A tryptophan near the N-terminus of mouse profilin-2, an actin-binding protein, lies among the aromatic side chains that make up the site targeted here. Beside them, target loops present an aspartate and an arginine.

The target sequence is: AGWQSYVDNLMCDGCCQEAAIVGYCDAKYVWAATAGGVFQSITPVEIDMIVGKDREGFFTNGLTLGAKKCSVIRDSLYVDGDCTMDIRTKSQGGEPTYNVAVGRAGRVLVFVMGKEGVHGGGLNKKAYSMAKYLRDSGF

The starting design, an 88-residue minibinder, is: NPENIVSERDLRELRRLFARLMRLAKRRGIPSGDIRAIFRLALREIRASNDRAEALHMKSNLQRAISLLKGPKGEKATSADVVRILVQ

A model of the two together, with the target as the first chain:
């Protein structure tokens, strides 16, 4: 029921510690997210950084997701046929880093964060596939 | 069980409520792209599942969104406020 079902789908194979669907058009906020993670706290400013026209500044300055500091590894968010972005959390106090993938549909972003040791390539495919499904569904 | 199946009356009621929501959103100057997309996907999924509980759930969400826009906070409501209701 509701948009939480898409988050549950992203989580069901056990590879991700959290997932989210985030609006970036009219309703610029988190539509659904895994409870207790950082994605549930993504802000409109953070959304703007992800979808913004400046595709260079975040490589130098990083960005945040739910206040968690991250590095941008690869940006193809506005490349037709791809529409993905690869991100990695920064270690704070010796904790592991985690890979994050973002997929851009027409109205929403798909976020997934892998568990420790989960490879970014598989996460990218997951975000890509859900974003494509939602885009084909009018999002 | 016919009581659990989506009827044409259920679908007409959803469309009626959606039309009312859209007129209110227009009056308030609320951008409606996300709202339309959500309703169209919801309607398609309800028809595919033929699950009346899902139709009643969307009916409830539409009624709550309409009530928001008619209530004292309606003049300040945003697309996010409406979408927050509809995506539940």
């Amino acid at each position: 029921a509701g948009w939480q079902s898409y988050v549950d789908n992203l989580m069901c194979d056990g590879c991700c510690q959290e997932a989210a669907i985030v609006g970036y058009c009219d309703a610029k906020y988190v539509w659904a997210a895994t409870a207790g993670g950082v994605f549930q706290s993504i802000t409109p400013v953070e959304i703007d950084m992800i979808v913004g026209k400046d595709r260079e500044g975040f490589f130098t300055n990083g960005l945040t997701l739910g206040a968690k500091k991250c590095s941008v590894i690869r940006d193809s968010l506005y490349v037709d046929g791809d529409c993905t972005m690869d991100i990695r959390t920064k270690s704070q106090g010796g904790e592991p880093t985690y890979n994050v993938a973002v997929g851009r549909a027409g109205r929403v972003l798909v976020f997934v964060m892998g568990k420790e040791g989960v490879h970014g390539g598989g996460l990218n495919k997951k975000a890509y596939s859900m974003a494509k499904y939602l885009r084909d569904s009018g999002f | 069980n016919p009581e659990n199946i989506v009827s044409e009356r259920d679908l007409r009621e959803l469309r009626r409520l959606f039309a009312r929501l859209m007129r209110l959103a227009k009056r308030r100057g609320i951008p409606s792209g996300d709202i339309r997309a959500i309703f169209r996907l919801a309607l398609r999924e309800i028809r595919a599942s033929n699950d009346r509980a899902e139709a009643l759930h969307m009916k409830s969400n539409l009624q709550r969104a309409i009530s928001l826009l008619k209530g004292p906070k309606g003049e300040k409501a945003t697309s996010a406020d409406v979408v927050r209701i509809l995506v539940q």

All structures and outcomes below are predictions from a structural model, plausible but not verified by experiment.

From binder helix 2, A37, I38 and L41 cover the target's W3, W31 and F139, while D34 meets the target's D26, A27 and R107. From helix 4, A80, V83, R84 and V87 lie along the target's A27, Y29, W31 and W3. Each step makes substitutions in the incumbent, the best design so far, and is judged against it.

Step 1 combines R44Y and E45P in helix 2 with V87L in helix 4, and predicted affinity falls sharply. The hydrogen bonds from binder R44 to target S137 and from binder E45 to target Y6 disappear. The new leucine still rests against target W3 and W31, but lacks valine's backbone hydrogen bond with W3. Proline may also distort helix 2, though the loss cannot be assigned to any one substitution. The starting design remains the incumbent.

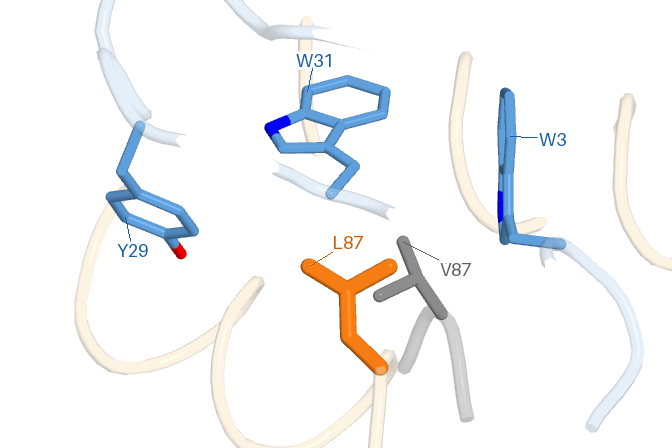
V87L is shown near target W3, Y29 and W31, with the old side chain in gray, the new one in orange and target residues in blue. Only one of the repeated predictions is pictured each time, with dashes for its possible hydrogen bonds; the text follows the consensus of the predictions, so the two can differ.

Step 2 makes S32K in a loop, A37I in helix 2 and S79Y in helix 4, giving a far poorer predicted binder. Originally, the alanine sits against target F139, while binder S79 contacts target D26 and binder S32 grazes it. The variant cannot be placed reliably on the target, so its contacts are unknown. All three side chains grow, which makes crowding a possible cause. None is kept.

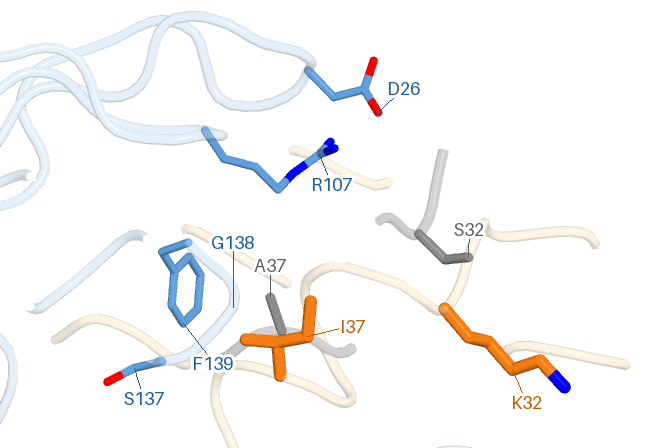
A37I and S32K are shown with target D26, R107, S137, G138 and F139.

Step 3, D34N in helix 2, is expected to hurt. The aspartate forms a salt bridge with target R107, hydrogen bonds to the backbone of target D26 and A27, and leans on target W31. Asparagine hydrogen bonds to D26 and R107 but gives up the rest of this network. Removing the charge should ease repulsion from target D26, yet that relief apparently counts for less than what is lost. The binder keeps D34.

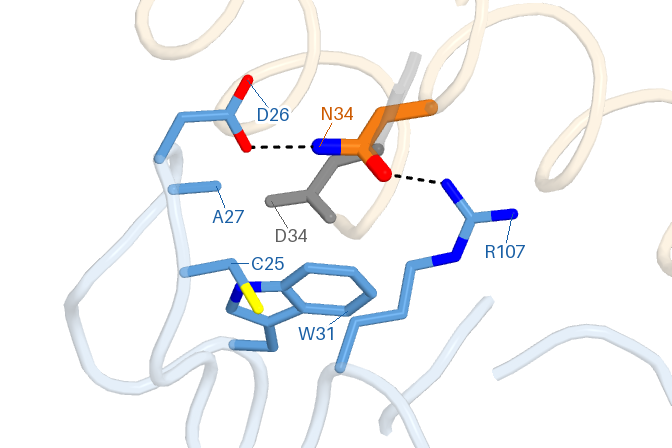
D34N is shown among target C25, D26, A27, W31 and R107.

Step 4 introduces A80E in helix 4, and predicted affinity rises. Glutamate touches target A27 and Y29, just as alanine does. Elsewhere, binder E45 settles against target Y6 and gains a hydrogen bond to target Y133. The benefit may therefore come from a small shift in how the binder sits, a reason to inspect the whole interface after any substitution. This variant becomes the incumbent.

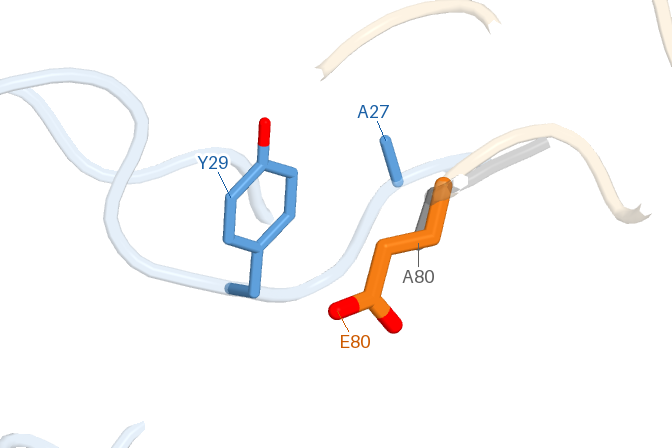
A80E is shown beside target A27 and Y29.

Step 5 joins D34E in helix 2, H57L in helix 3 and E80L in helix 4, for a large predicted loss. In the incumbent, these positions contact target R107 and its surroundings, target A1, and target A27 and Y29, respectively. No dependable complex emerges for the variant. Glutamate preserves the charge at position 34 but may be too long for the aspartate's hydrogen bonds, although either leucine could also be responsible. The incumbent stands.

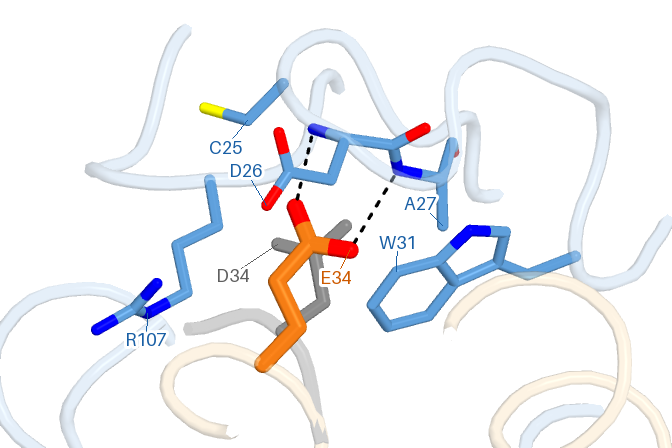
D34E is shown with target C25, D26, A27, W31 and R107.

Step 6, R44S in helix 2, yields a better predicted binder. Arginine hydrogen bonds to target S137, whereas serine makes no lasting contact with the target, so the contacts do not explain the gain. Perhaps holding a long, flexible side chain in place costs more than its hydrogen bond returns. R44S is carried forward with A80E.

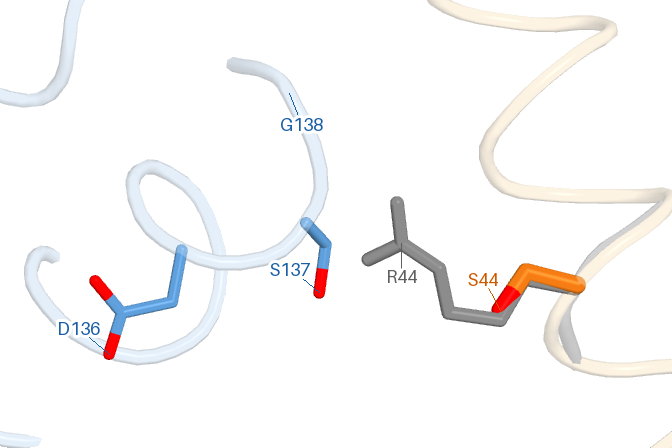
R44S is shown near target D136, S137 and G138.

Step 7 makes D34Y in helix 2, which is expected to hurt greatly. The model finds no convincing arrangement for the two proteins. Tyrosine cannot supply aspartate's salt bridge to target R107, and its ring probably fits poorly beside target D26, A27 and W31. Together with the asparagine result, this suggests that both charge and size matter here. The substitution is dropped.

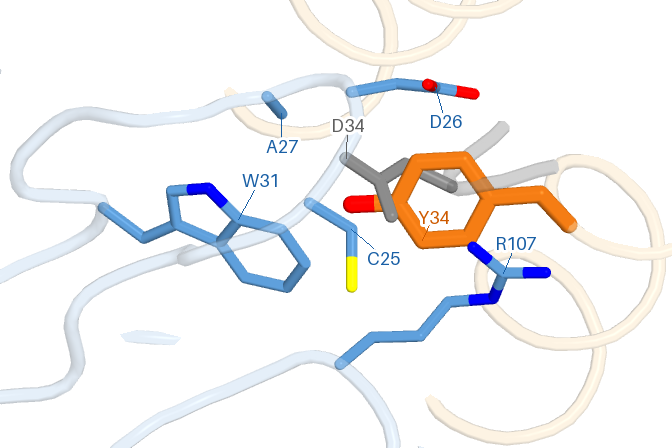
D34Y is shown alongside target C25, D26, A27, W31 and R107.

Step 8 brings E45D in helix 2, S60R in helix 3 and V83I in helix 4, and predicted affinity falls steeply. In the incumbent, E45 hydrogen bonds to target Y6 and Y133, V83 nestles against target A27, Y29 and W31, and S60 has no regular partner on the target. The variant's placement is too uncertain to read. Aspartate might fall short of the tyrosines, or isoleucine might overfill the valine's space, but neither idea is tested alone. All three substitutions are discarded.

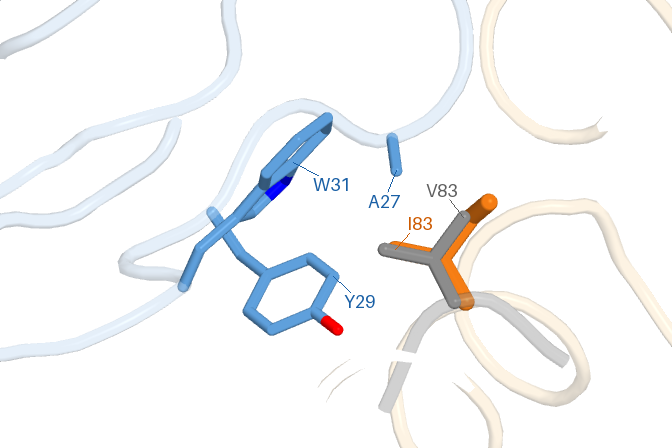
V83I is shown next to target A27, Y29 and W31.

Step 9, R40K in helix 2, gives a predicted loss. Neither arginine nor lysine engages the target consistently, and both are positively charged, so the contacts offer no explanation. The incumbent is unchanged.

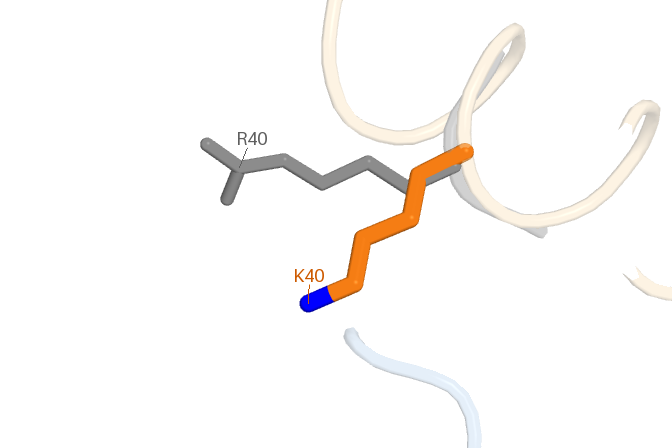
R40K is shown, with no target residue close enough to draw.

Step 10 combines R40K and R47K in helix 2 with D51S in a loop, and the result is a slight predicted gain. None of these positions holds a contact with the target before or after. Since R40K alone is expected to hurt, one or both of its companions may compensate, perhaps through the binder's own fold or charge distribution. All three enter the incumbent.

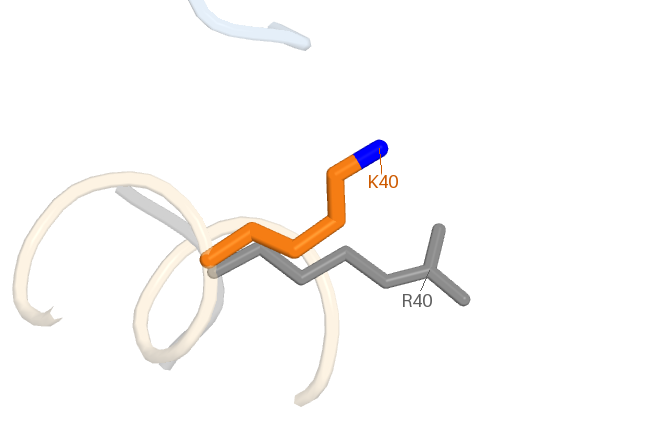
R40K is shown in the combined variant, with no target residue within drawing range.

Step 11 places H57W in helix 3 and produces a much poorer predicted binder. Tryptophan touches target A1 as histidine does, and binder Q88 even gains a backbone hydrogen bond with target G2. These contacts leave the loss unexplained, although the larger ring may be awkward to accommodate at the target's N-terminus. Histidine stays.

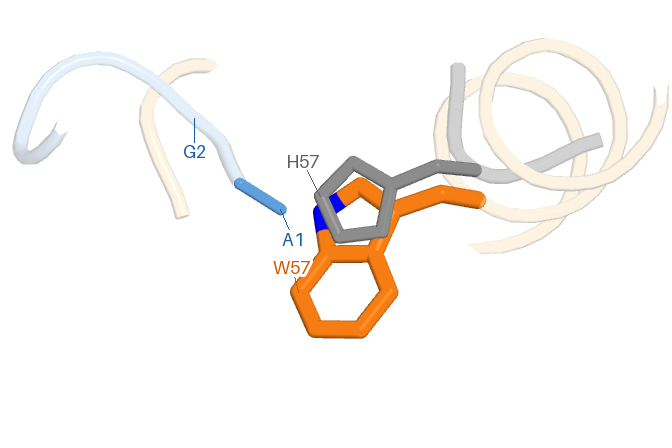
H57W is shown beside target A1 and G2.

Step 12 makes S32M in a loop with E80Y and V87L in helix 4, and the predicted loss is large. Methionine only brushes target D26, like the serine before it, and tyrosine retains the contact with target Y29. As in step 1, leucine lies against target W3 and W31 without the backbone hydrogen bond to W3. Binder L41, E45 and H57 also lose contacts with target Y6, Y133 and A1, respectively. The recurrence casts suspicion on V87L without isolating it, and the incumbent is retained.

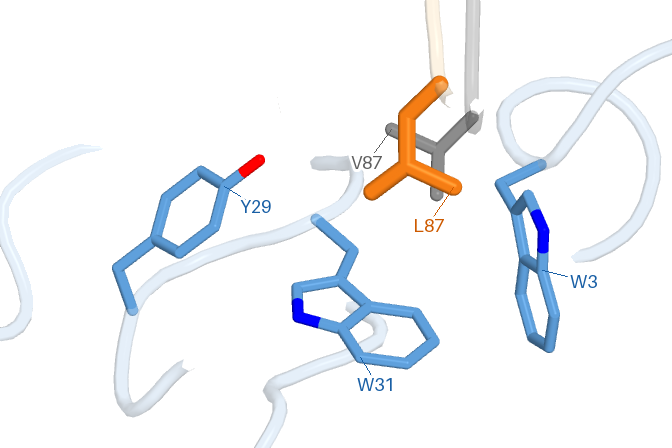
V87L is shown with target W3, Y29 and W31.

Step 13, S32Y in the loop before helix 2, leaves predicted affinity essentially unchanged. Tyrosine, like serine, makes only glancing contact with target D26, which suggests that there is room for the ring but little for it to grip. The backbone hydrogen bond between binder Q88 and target G2 appears again, without evident benefit. The incumbent keeps its serine.

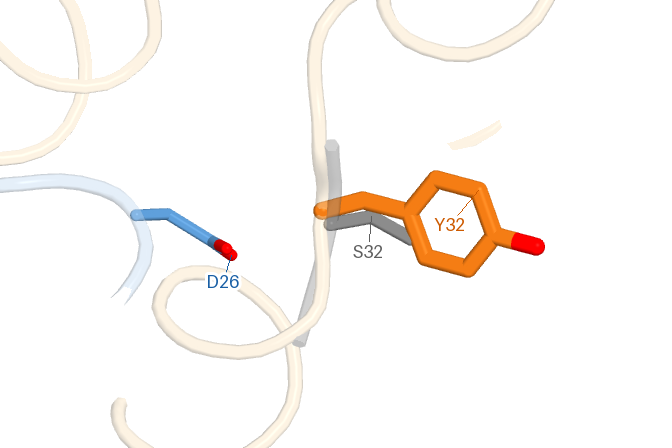
S32Y is shown near target D26.

Step 14, R64E in helix 3, is expected neither to help nor to hurt. Neither side chain has a persistent contact with the target, which may be why reversing the charge matters so little. Elsewhere, binder S79 picks up a contact with target A27, while binder L41 loses one with target Y6. The substitution is not adopted.

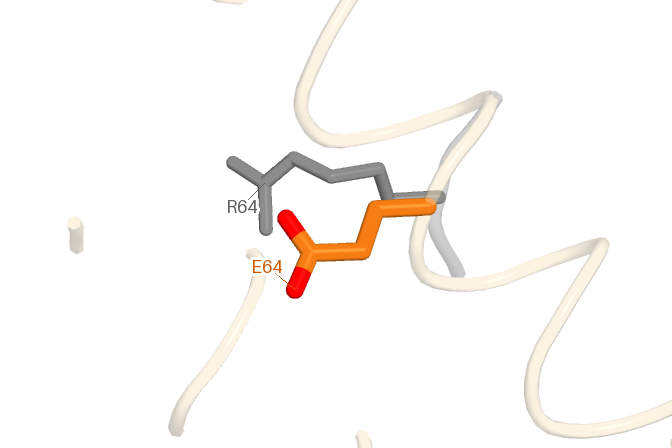
R64E is shown, with no target residue near enough to appear.

The best design overall is the incumbent from step 10, carrying R40K, R44S, R47K, D51S and A80E. It is a far better predicted binder than the start, and its interface is modelled with confidence.

Its sequence is: NPENIVSERDLRELRRLFARLMRLAKRRGIPSGDIRAIFKLALSEIKASNSRAEALHMKSNLQRAISLLKGPKGEKATSEDVVRILVQ

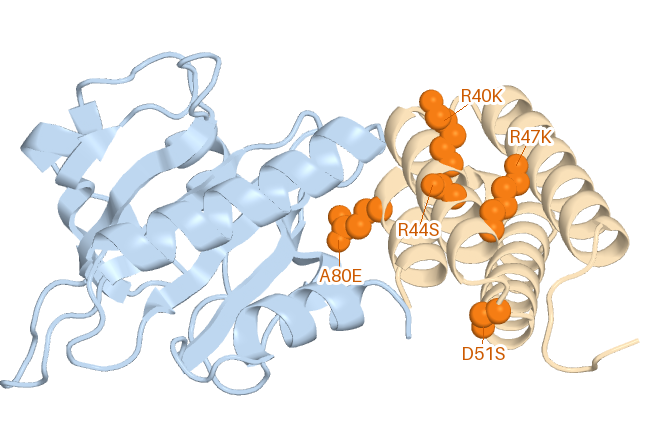
The whole final complex is shown with the target in pale blue, the binder in pale orange and the side chains that differ from the start as orange spheres.

The predictions favor a binder that covers this target's aromatic patch with aliphatic side chains and places polar groups around it. Binder A37, I38 and L41 span target F139, W31, W3 and Y6, while binder V83 and V87 cover target A27, Y29, W31 and W3. Backbone hydrogen bonds tie binder R84 to target Y29 and binder V87 to target W3. These roles rest mainly on the modelled contacts, since none of these positions is varied alone.

The clearest preference is for aspartate at binder position 34, compact enough to fit against the target's D26 and A27 and charged to pair with its R107. Glutamate is favored over alanine at position 80, serine over arginine at 44, and histidine over tryptophan at 57. Glutamate at 45 reaches target Y6 and Y133 and appears worth preserving, whereas positions 32 and 64 show some freedom.

The predictions argue against neutralizing or enlarging binder D34 and against a bulky ring at 57. More tentatively, because the evidence comes from combined substitutions, they disfavor proline or a shorter acid at 45 and larger hydrophobic side chains at 37, 83 and 87.